# Tuning an antibody Fv against an SH3b domain-containing protein

A tyrosine on a strand of the target faces the antibody, and elsewhere in the site a helix runs into an aspartate-rich loop. The target is an SH3b domain-containing protein from Streptomycetaceae. Everything said here about structures and binding is computed rather than measured.

Target: MAMDEHTDIATDATTDATTDAAADVSEDVAALAGSDDVTRYPIAPGYRVNVRTGPGTKYGIVRTLPYGMKIPVYCQKPGERVTGPYGTSNIWDNIANGQFVADAYVHTGSDGYIAPRCD

Starting Fv: VH: EVQLVQSGAEVKKPGESLKISCKGSGYTSTIYRIGWVRQMPGKGLEWMGVIYLENSFTRYSPSFQGQVTISADKSISTAYLQWSSLKASDTAMYYCARIISIEYRKRREYFIYVWGKGTTVTVSS VL: QSVLTQPPSASGTPGQRVTISCSGSSSNIGDSLVYWYQQLPGTAPKLFIYRNNKRPSGVPDRFSGSKSGTSASLAISGLRSEDEADYYCAAWDYSLENIVFGTGTKVTVL

Modelled complex:
């Protein structure tokens, strides 16, 4: 049955601790602008994750993410409690306009909020 | 080099609507976030809010929530600040700004990298 | 609204050292990096100090920043007439999840 969560473990490096340890050399502000981005997080290896129109499984599915996709998290809000590979959580991640995924399936490296609360 | 181009000065009467713009024109890096800052005559800088151009996610300062609308047109890298009914107290300079994210102690935080030249809005009878 | 407190003014004669304090809280200056903006009369603000104590290219080395606890400081050594401007500190506030500004300091060169 179903769209299988069938894939290998391979994901790109997740964001983890970075050492921005002080050096003697000042960093140019322009370099910071060139490296700016929206932080992205991989979905759990081996899963295809449904994208919902709201923070729960009662909301319609917009699409299903491919294996190993890295997604942006613009804001987070509470919703339906979901158990997934990263634990049980009521946090839902906004990944695009009107699109939410359960945080329990997203490798953020944190049990809590890592982005602003959604309005 | 990124520049922010703001629309021209506005003179309005109380009760009129207004929409001012801020267009990003850069050649080296993508603009992800544009913020708005108010400066009333002779006063300091006030943070109004930020918009993410990719999906129009918007976060307002509490003082401005419900007072203005921040919106964007991603296809032309443009953000807007809009009033449905202007008040004399809306008389101010309005700056747009490019907002850059950085990671600090495993958390994201944000700062103003580049300011637009500002749009003067005058609201008087 | 502003949540960072600065003195409204500071002054000195050419060549003197002027310091500007910026007082905040644990949710902003205490936990985040501090930025300083110079606003010359009739112009938009310009970034002068980033990440507490770093200068962008083109900012004179007589400008320096520091941070301790929930307070930050901008120092101008060798004060010059072109330094006459308004100076604002700014930081991200993790509780508000917004940028907050200082109240601003007008520096006058006597």

Numbering runs sequentially along each chain. Binder residues carry VH or VL, and all others are the target's. Each mutant is made from, and compared with, the incumbent, the best design so far.

## VH Y32S and VH R59Q

Q: VH Tyr32, in CDR-H1, covers Asp36, Asp37 and Val38 and hydrogen-bonds to Asp37. VH Arg59, in CDR-H2, bonds to the Arg117 backbone and forms a salt bridge with Asp119. Would these changes hurt binding?

A: No, they are predicted to help, and this mutant becomes the incumbent. Serine only grazes the loop, while glutamine keeps the backbone bond without the salt bridge. The pose shifts, and VH Arg98 and VH Arg108 gain backbone partners. That may explain the gain, but neither change can be credited alone.

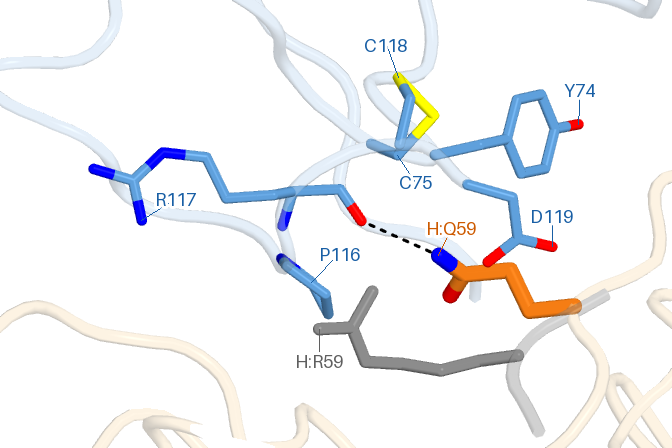
VH R59Q near Arg117 and Asp119, with the old side chain gray, the new one orange and target residues blue. Here and below, any dashes link polar atoms that lie close in one sampled model; the description keeps to bonds found in a majority of the models.

## VH Y52I and VH Y113S

Q: VH Tyr52 rests against Val38 and Tyr74, and VH Tyr113, in CDR-H3, against helix residues Val29 and Ala33. What happens to affinity?

A: Predicted affinity falls sharply, and no reliable complex emerges. Removing two rings probably leaves nonpolar surface uncovered.

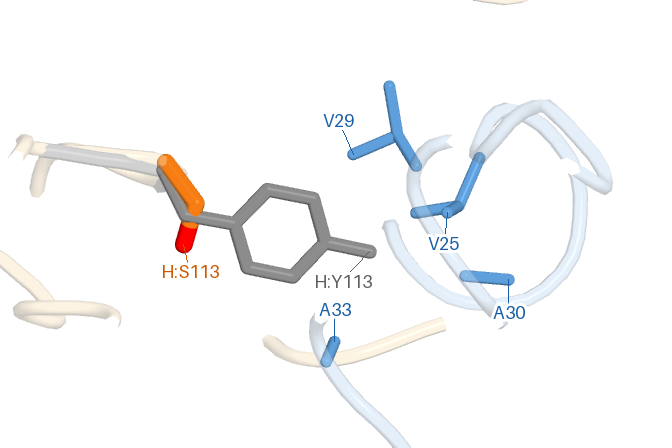
VH Y113S, overlaid on the incumbent's pose, near Val29 and Ala33.

## VH Y52F and VL Y50R

Q: VH Tyr52 touches Val38 and Tyr74. Framework residue VL Tyr50 hydrogen-bonds to Asp28 and lies against Val29 and Leu32. What is the expected binding outcome?

A: Probably much weaker binding, with no settled placement. Arginine may suit the nonpolar helix face poorly despite the nearby acid, or the VH Tyr52 hydroxyl may matter.

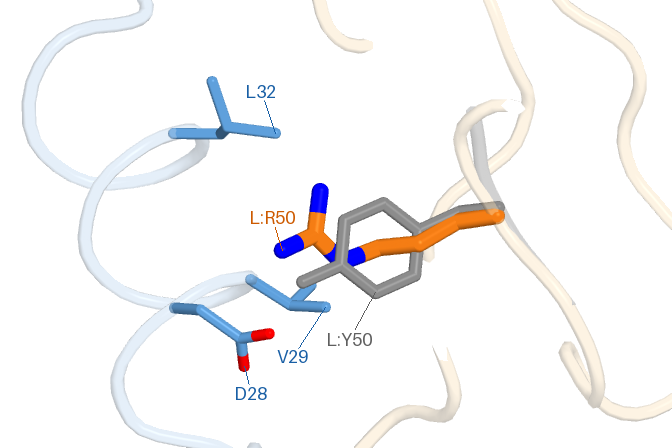
VL Y50R, overlaid on the incumbent's pose, near Asp28, Val29 and Leu32.

## VH R98M and VH I100N

Q: In CDR-H3, VH Arg98 bonds to the Ala33 backbone, and VH Ile100 sits against Ala33 and Asp36. How is the favourability of binding affected?

A: It is predicted to drop steeply, leaving the pose uncertain. Methionine lacks arginine's charge and hydrogen-bond donors, and asparagine makes a nonpolar contact polar. Either could be responsible.

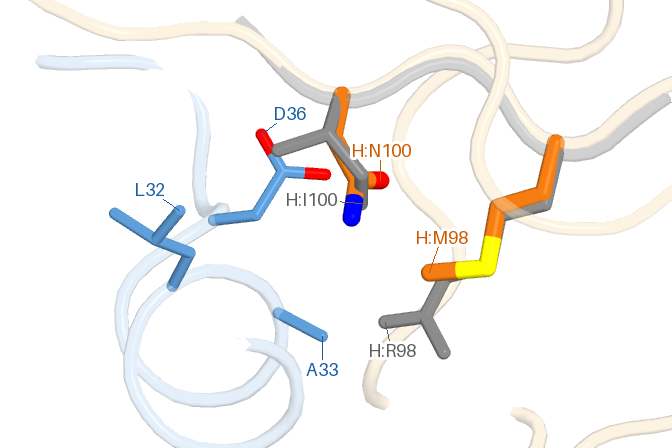
VH R98M and VH I100N, overlaid on the incumbent's pose, near Ala33 and Asp36.

## VH Y52V and VH F57R

Q: VH Tyr52 contacts Val38 and Tyr74, while VH Phe57 contacts Tyr74 and Cys75. Would you expect these changes to destabilise the complex?

A: Yes, severe destabilisation is predicted, and the Fv finds no dependable position. Tyr74 loses two aromatic neighbours, which valine and arginine probably cannot replace.

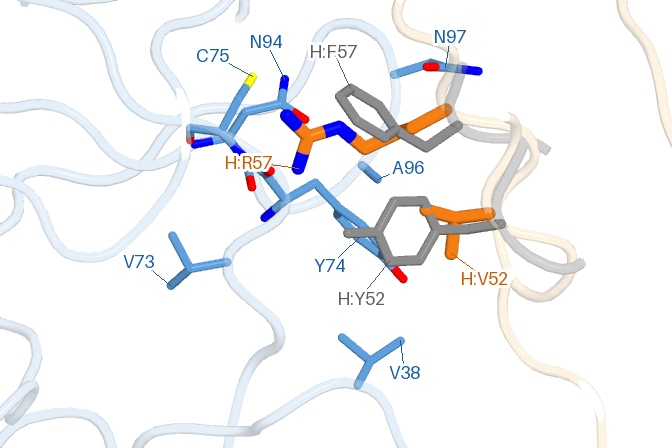
VH Y52V and VH F57R, overlaid on the incumbent's pose, near Val38, Tyr74 and Cys75.

## VH Q59K and VH I100K

Q: VH Gln59 bonds to the Arg117 backbone, and VH Ile100 touches Ala33 and Asp36. Would two lysines hurt binding?

A: Yes, they are predicted to hurt. VH Lys59 hardly reaches Arg117, and VH Lys100 bonds to the backbone of Leu32 and Ser35. The pose shifts, and Asp36 loses its bonds to VH Arg33 and VH Ser101. Extra positive charge apparently does not make up for that, even on an acidic target.

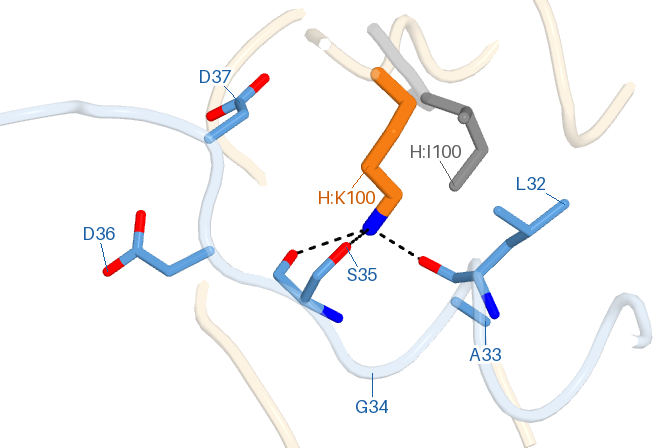
VH I100K near Leu32, Ser35 and Asp36.

## VH S56H and VH Y110I

Q: VH Ser56 brushes Asn97, and VH Tyr110, in CDR-H3, leans on Pro116. What happens to affinity?

A: Modelled affinity falls a long way, with no trustworthy pose. Aromatic rings stack well on proline, so isoleucine may be a poor substitute. Histidine could also crowd CDR-H2.

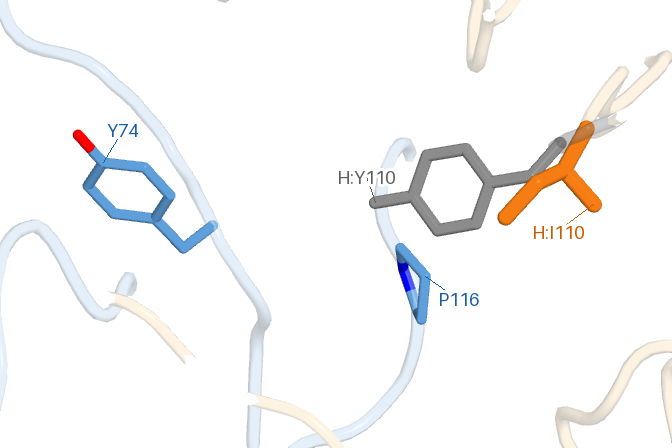
VH Y110I, overlaid on the incumbent's pose, near Tyr74 and Pro116.

## VL Y50F and VL S57D

Q: VL Tyr50 bonds to Asp28 and covers Val29 and Leu32. VL Ser57, in CDR-L2, touches Ser26. What is the expected binding outcome?

A: Probably greatly diminished binding, as the complex cannot be placed with confidence. Phenylalanine lacks the bonding hydroxyl, and the new aspartate may be repelled by Glu27 and Asp28.

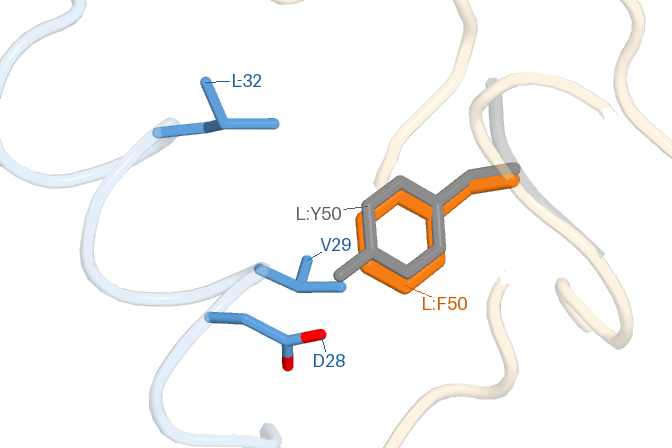
VL Y50F, overlaid on the incumbent's pose, near Asp28, Val29 and Leu32.

## VH E54D and VH S56G

Q: VH Glu54 forms a salt bridge with Arg40, and VH Ser56 lightly touches Asn97. How is the favourability of binding affected?

A: It is predicted to stay about the same, so the incumbent remains. The shorter aspartate trades Arg40 for a hydrogen bond and contact with Tyr74, which may compensate. Glycine makes no lasting contact, and VH Tyr110 leaves Pro116.

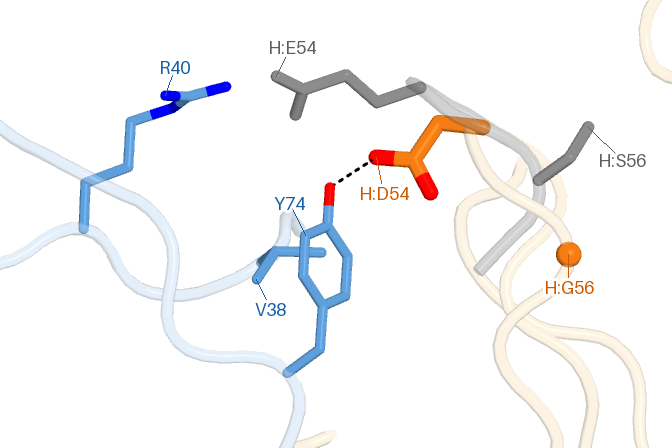
VH E54D and VH S56G near Arg40 and Tyr74.

## VH R108I and VL Y50W

Q: VH Arg108, in CDR-H3, bonds to the Val73 backbone, pairs backbones with Ile114 and touches Ala115. VL Tyr50 meets Asp28, Val29 and Leu32. Would you expect these changes to destabilise the complex?

A: Yes, it is likely much less stable, and no convincing arrangement appears. Isoleucine cannot supply arginine's side-chain bond, and tryptophan may be too bulky beside the helix.

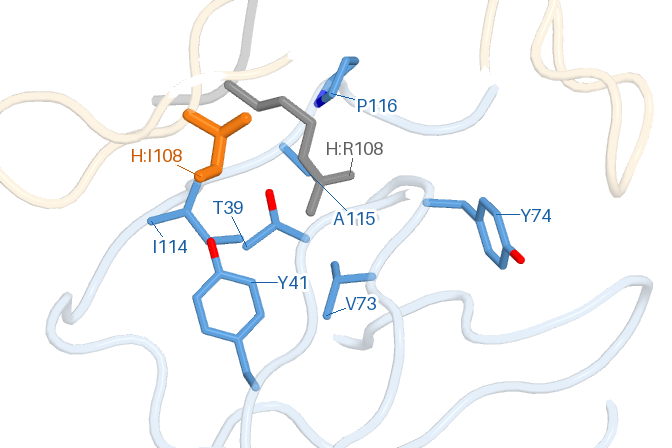
VH R108I near Val73, Ile114 and Ala115.

## VH R98E

Q: VH Arg98 bonds to the Ala33 backbone. Would glutamate here hurt binding?

A: Yes, it is predicted to hurt badly, leaving the pose unresolved. Like methionine earlier, glutamate removes a positive hydrogen-bond donor near an acidic loop. The arginine may also help shape CDR-H3.

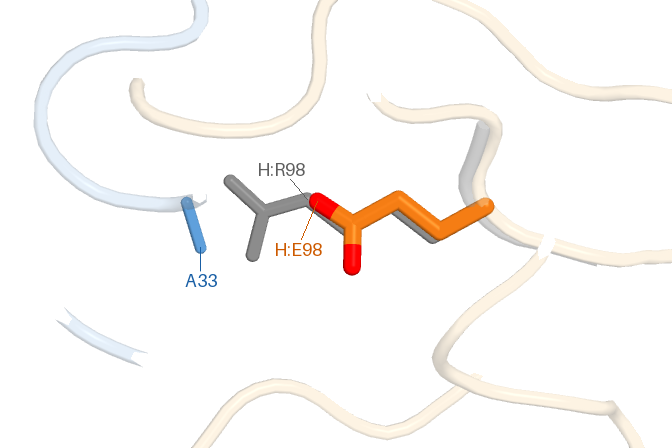
VH R98E, overlaid on the incumbent's pose, near Ala33.

## VH S32H and VH N55Y

Q: VH Ser32 skims Asp36, Asp37 and Val38. VH Asn55, in CDR-H2, touches and hydrogen-bonds to Tyr74. What happens to affinity?

A: Predicted affinity falls. Histidine bonds to the Asp36 backbone, and the new tyrosine touches Tyr74 and Cys75 without asparagine's hydrogen bond. The pose shifts, and both VH Tyr52 and VH Phe57 lose Tyr74, perhaps displaced by the added ring.

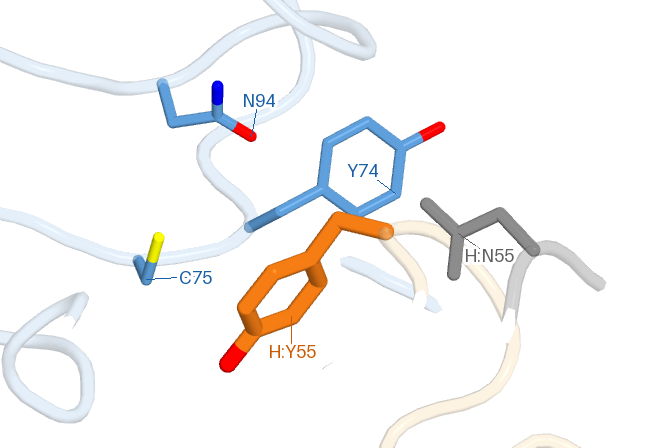
VH N55Y near Tyr74 and Cys75, with the incumbent overlaid on the mutant's pose.

## VH S32Y and VL E97S

Q: VH Ser32 makes only glancing contact with Asp36, Asp37 and Val38. VL Glu97, in CDR-L3, touches Pro116 and Arg117 and bonds to the latter's backbone. What is the expected binding outcome?

A: Probably much improved binding, and this mutant becomes the incumbent. The restored tyrosine covers the loop again, and VH Arg33 gains a bond to the Asp37 backbone. VL Ser97 keeps Pro116 and the backbone bond while shedding a charge near Asp119. Either change may drive the gain. VH Arg98 loses its Ala33 bond, so that bond alone probably does not explain its importance.

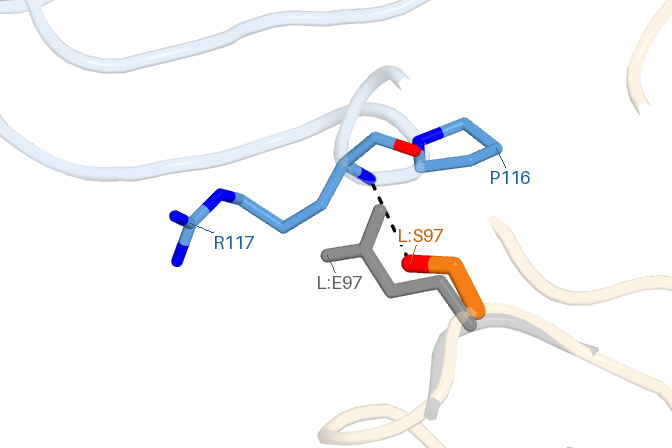
VL E97S near Pro116 and Arg117, with the earlier design overlaid on the mutant's pose.

## VH R108T

Q: VH Arg108 bonds to the backbones of Val73 and Ile114 and lies against Ala115. How does threonine affect the favourability of binding?

A: It goes down sharply in the prediction. Threonine only brushes Thr39 and Ile114, and new bonds elsewhere to Asn97 and Asp37 do not compensate. Like isoleucine, it probably lacks the reach to anchor the loop.

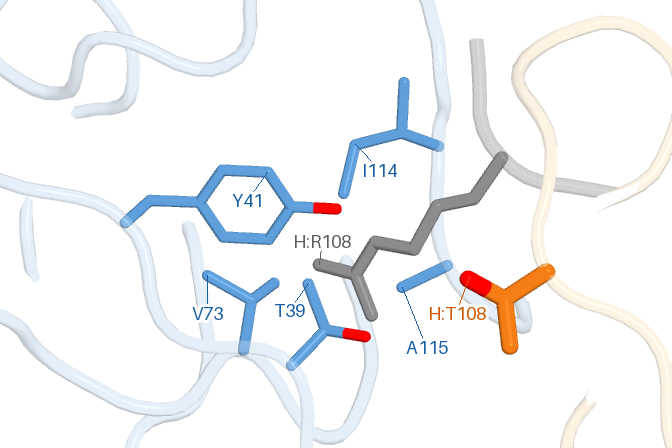
VH R108T near Thr39, Val73 and Ile114.

## VH N55Y and VH F57V

Q: VH Asn55 bonds to Tyr74, and VH Phe57 lies against Tyr74 and Cys75. Would you expect these changes to destabilise the complex?

A: Yes, strong destabilisation is predicted. The new tyrosine touches Tyr74 without bonding, and valine keeps only Cys75. The pose shifts, VH Tyr52 loses Val38 and Tyr74, and VH Glu54 loses Arg40. Both mutants carrying VH N55Y dislodge VH Tyr52, which suggests crowding.

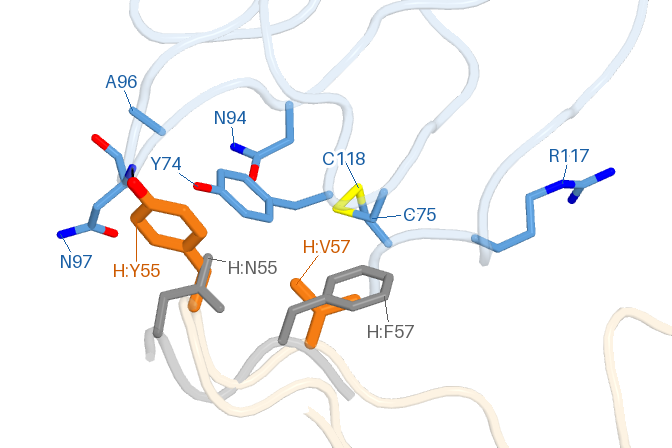
VH N55Y and VH F57V near Tyr74 and Cys75, with the incumbent overlaid on the mutant's pose.

## VL N53F

Q: VL Asn53, in CDR-L2, has no persistent contact with the target. Would phenylalanine hurt binding?

A: No, it should help, by the prediction, and this mutant becomes the incumbent. The ring only grazes Asp24, too little to explain the gain. The effect may be indirect: VH Phe111 now touches Val29, VL Tyr50 bonds to the Val29 backbone, and VH Arg98 regains Ala33.

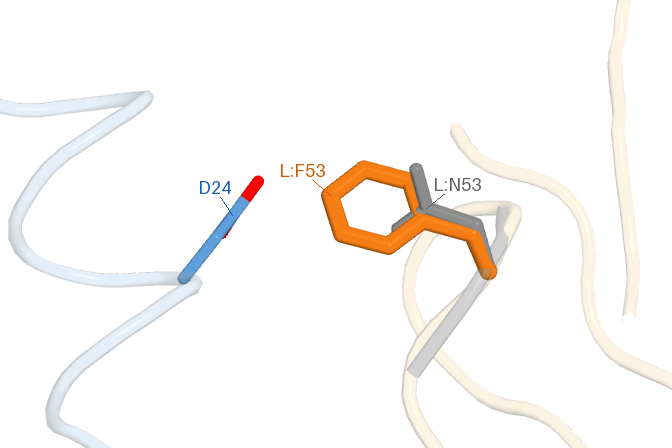
VL N53F near Asp24, with the earlier design overlaid on the mutant's pose.

## What this target wants

The best design carries VH R59Q, VL E97S and VL N53F, with VH Tyr32 restored. It is predicted to bind far better than the starting Fv, through a confidently modelled interface.

Final Fv: VH: EVQLVQSGAEVKKPGESLKISCKGSGYTSTIYRIGWVRQMPGKGLEWMGVIYLENSFTQYSPSFQGQVTISADKSISTAYLQWSSLKASDTAMYYCARIISIEYRKRREYFIYVWGKGTTVTVSS VL: QSVLTQPPSASGTPGQRVTISCSGSSSNIGDSLVYWYQQLPGTAPKLFIYRNFKRPSGVPDRFSGSKSGTSASLAISGLRSEDEADYYCAAWDYSLSNIVFGTGTKVTVL

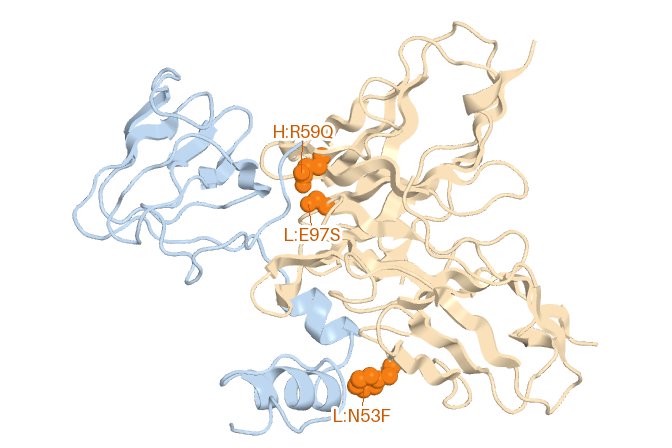
The final complex, with the target pale blue, the binder pale orange and side chains that differ from the start as orange spheres.

The predictions favor aromatic VH Tyr52 and VH Phe57 around Tyr74, with a small hydrogen-bonding residue at VH 55. Along Val29, Leu32 and Ala33, they favor nonpolar cover from VL Tyr50, VH Ile100, VH Phe111 and VH Tyr113. The Asp36 loop takes VH Tyr32's ring, VH Arg33's charge and a bond from VH Ser101. Much of this evidence comes from paired changes, so individual roles remain inferences.

Single changes argue most directly for arginine at VH 98 and VH 108, and for phenylalanine at VL 53. Near Pro116 and Arg117, the predictions favor VH Tyr110 and neutral polar residues at VH 59 and VL 97. They count against an acid at VH 98, a short side chain at VH 108, a ring at VH 55, and lysines that disturb the bonds to Asp36.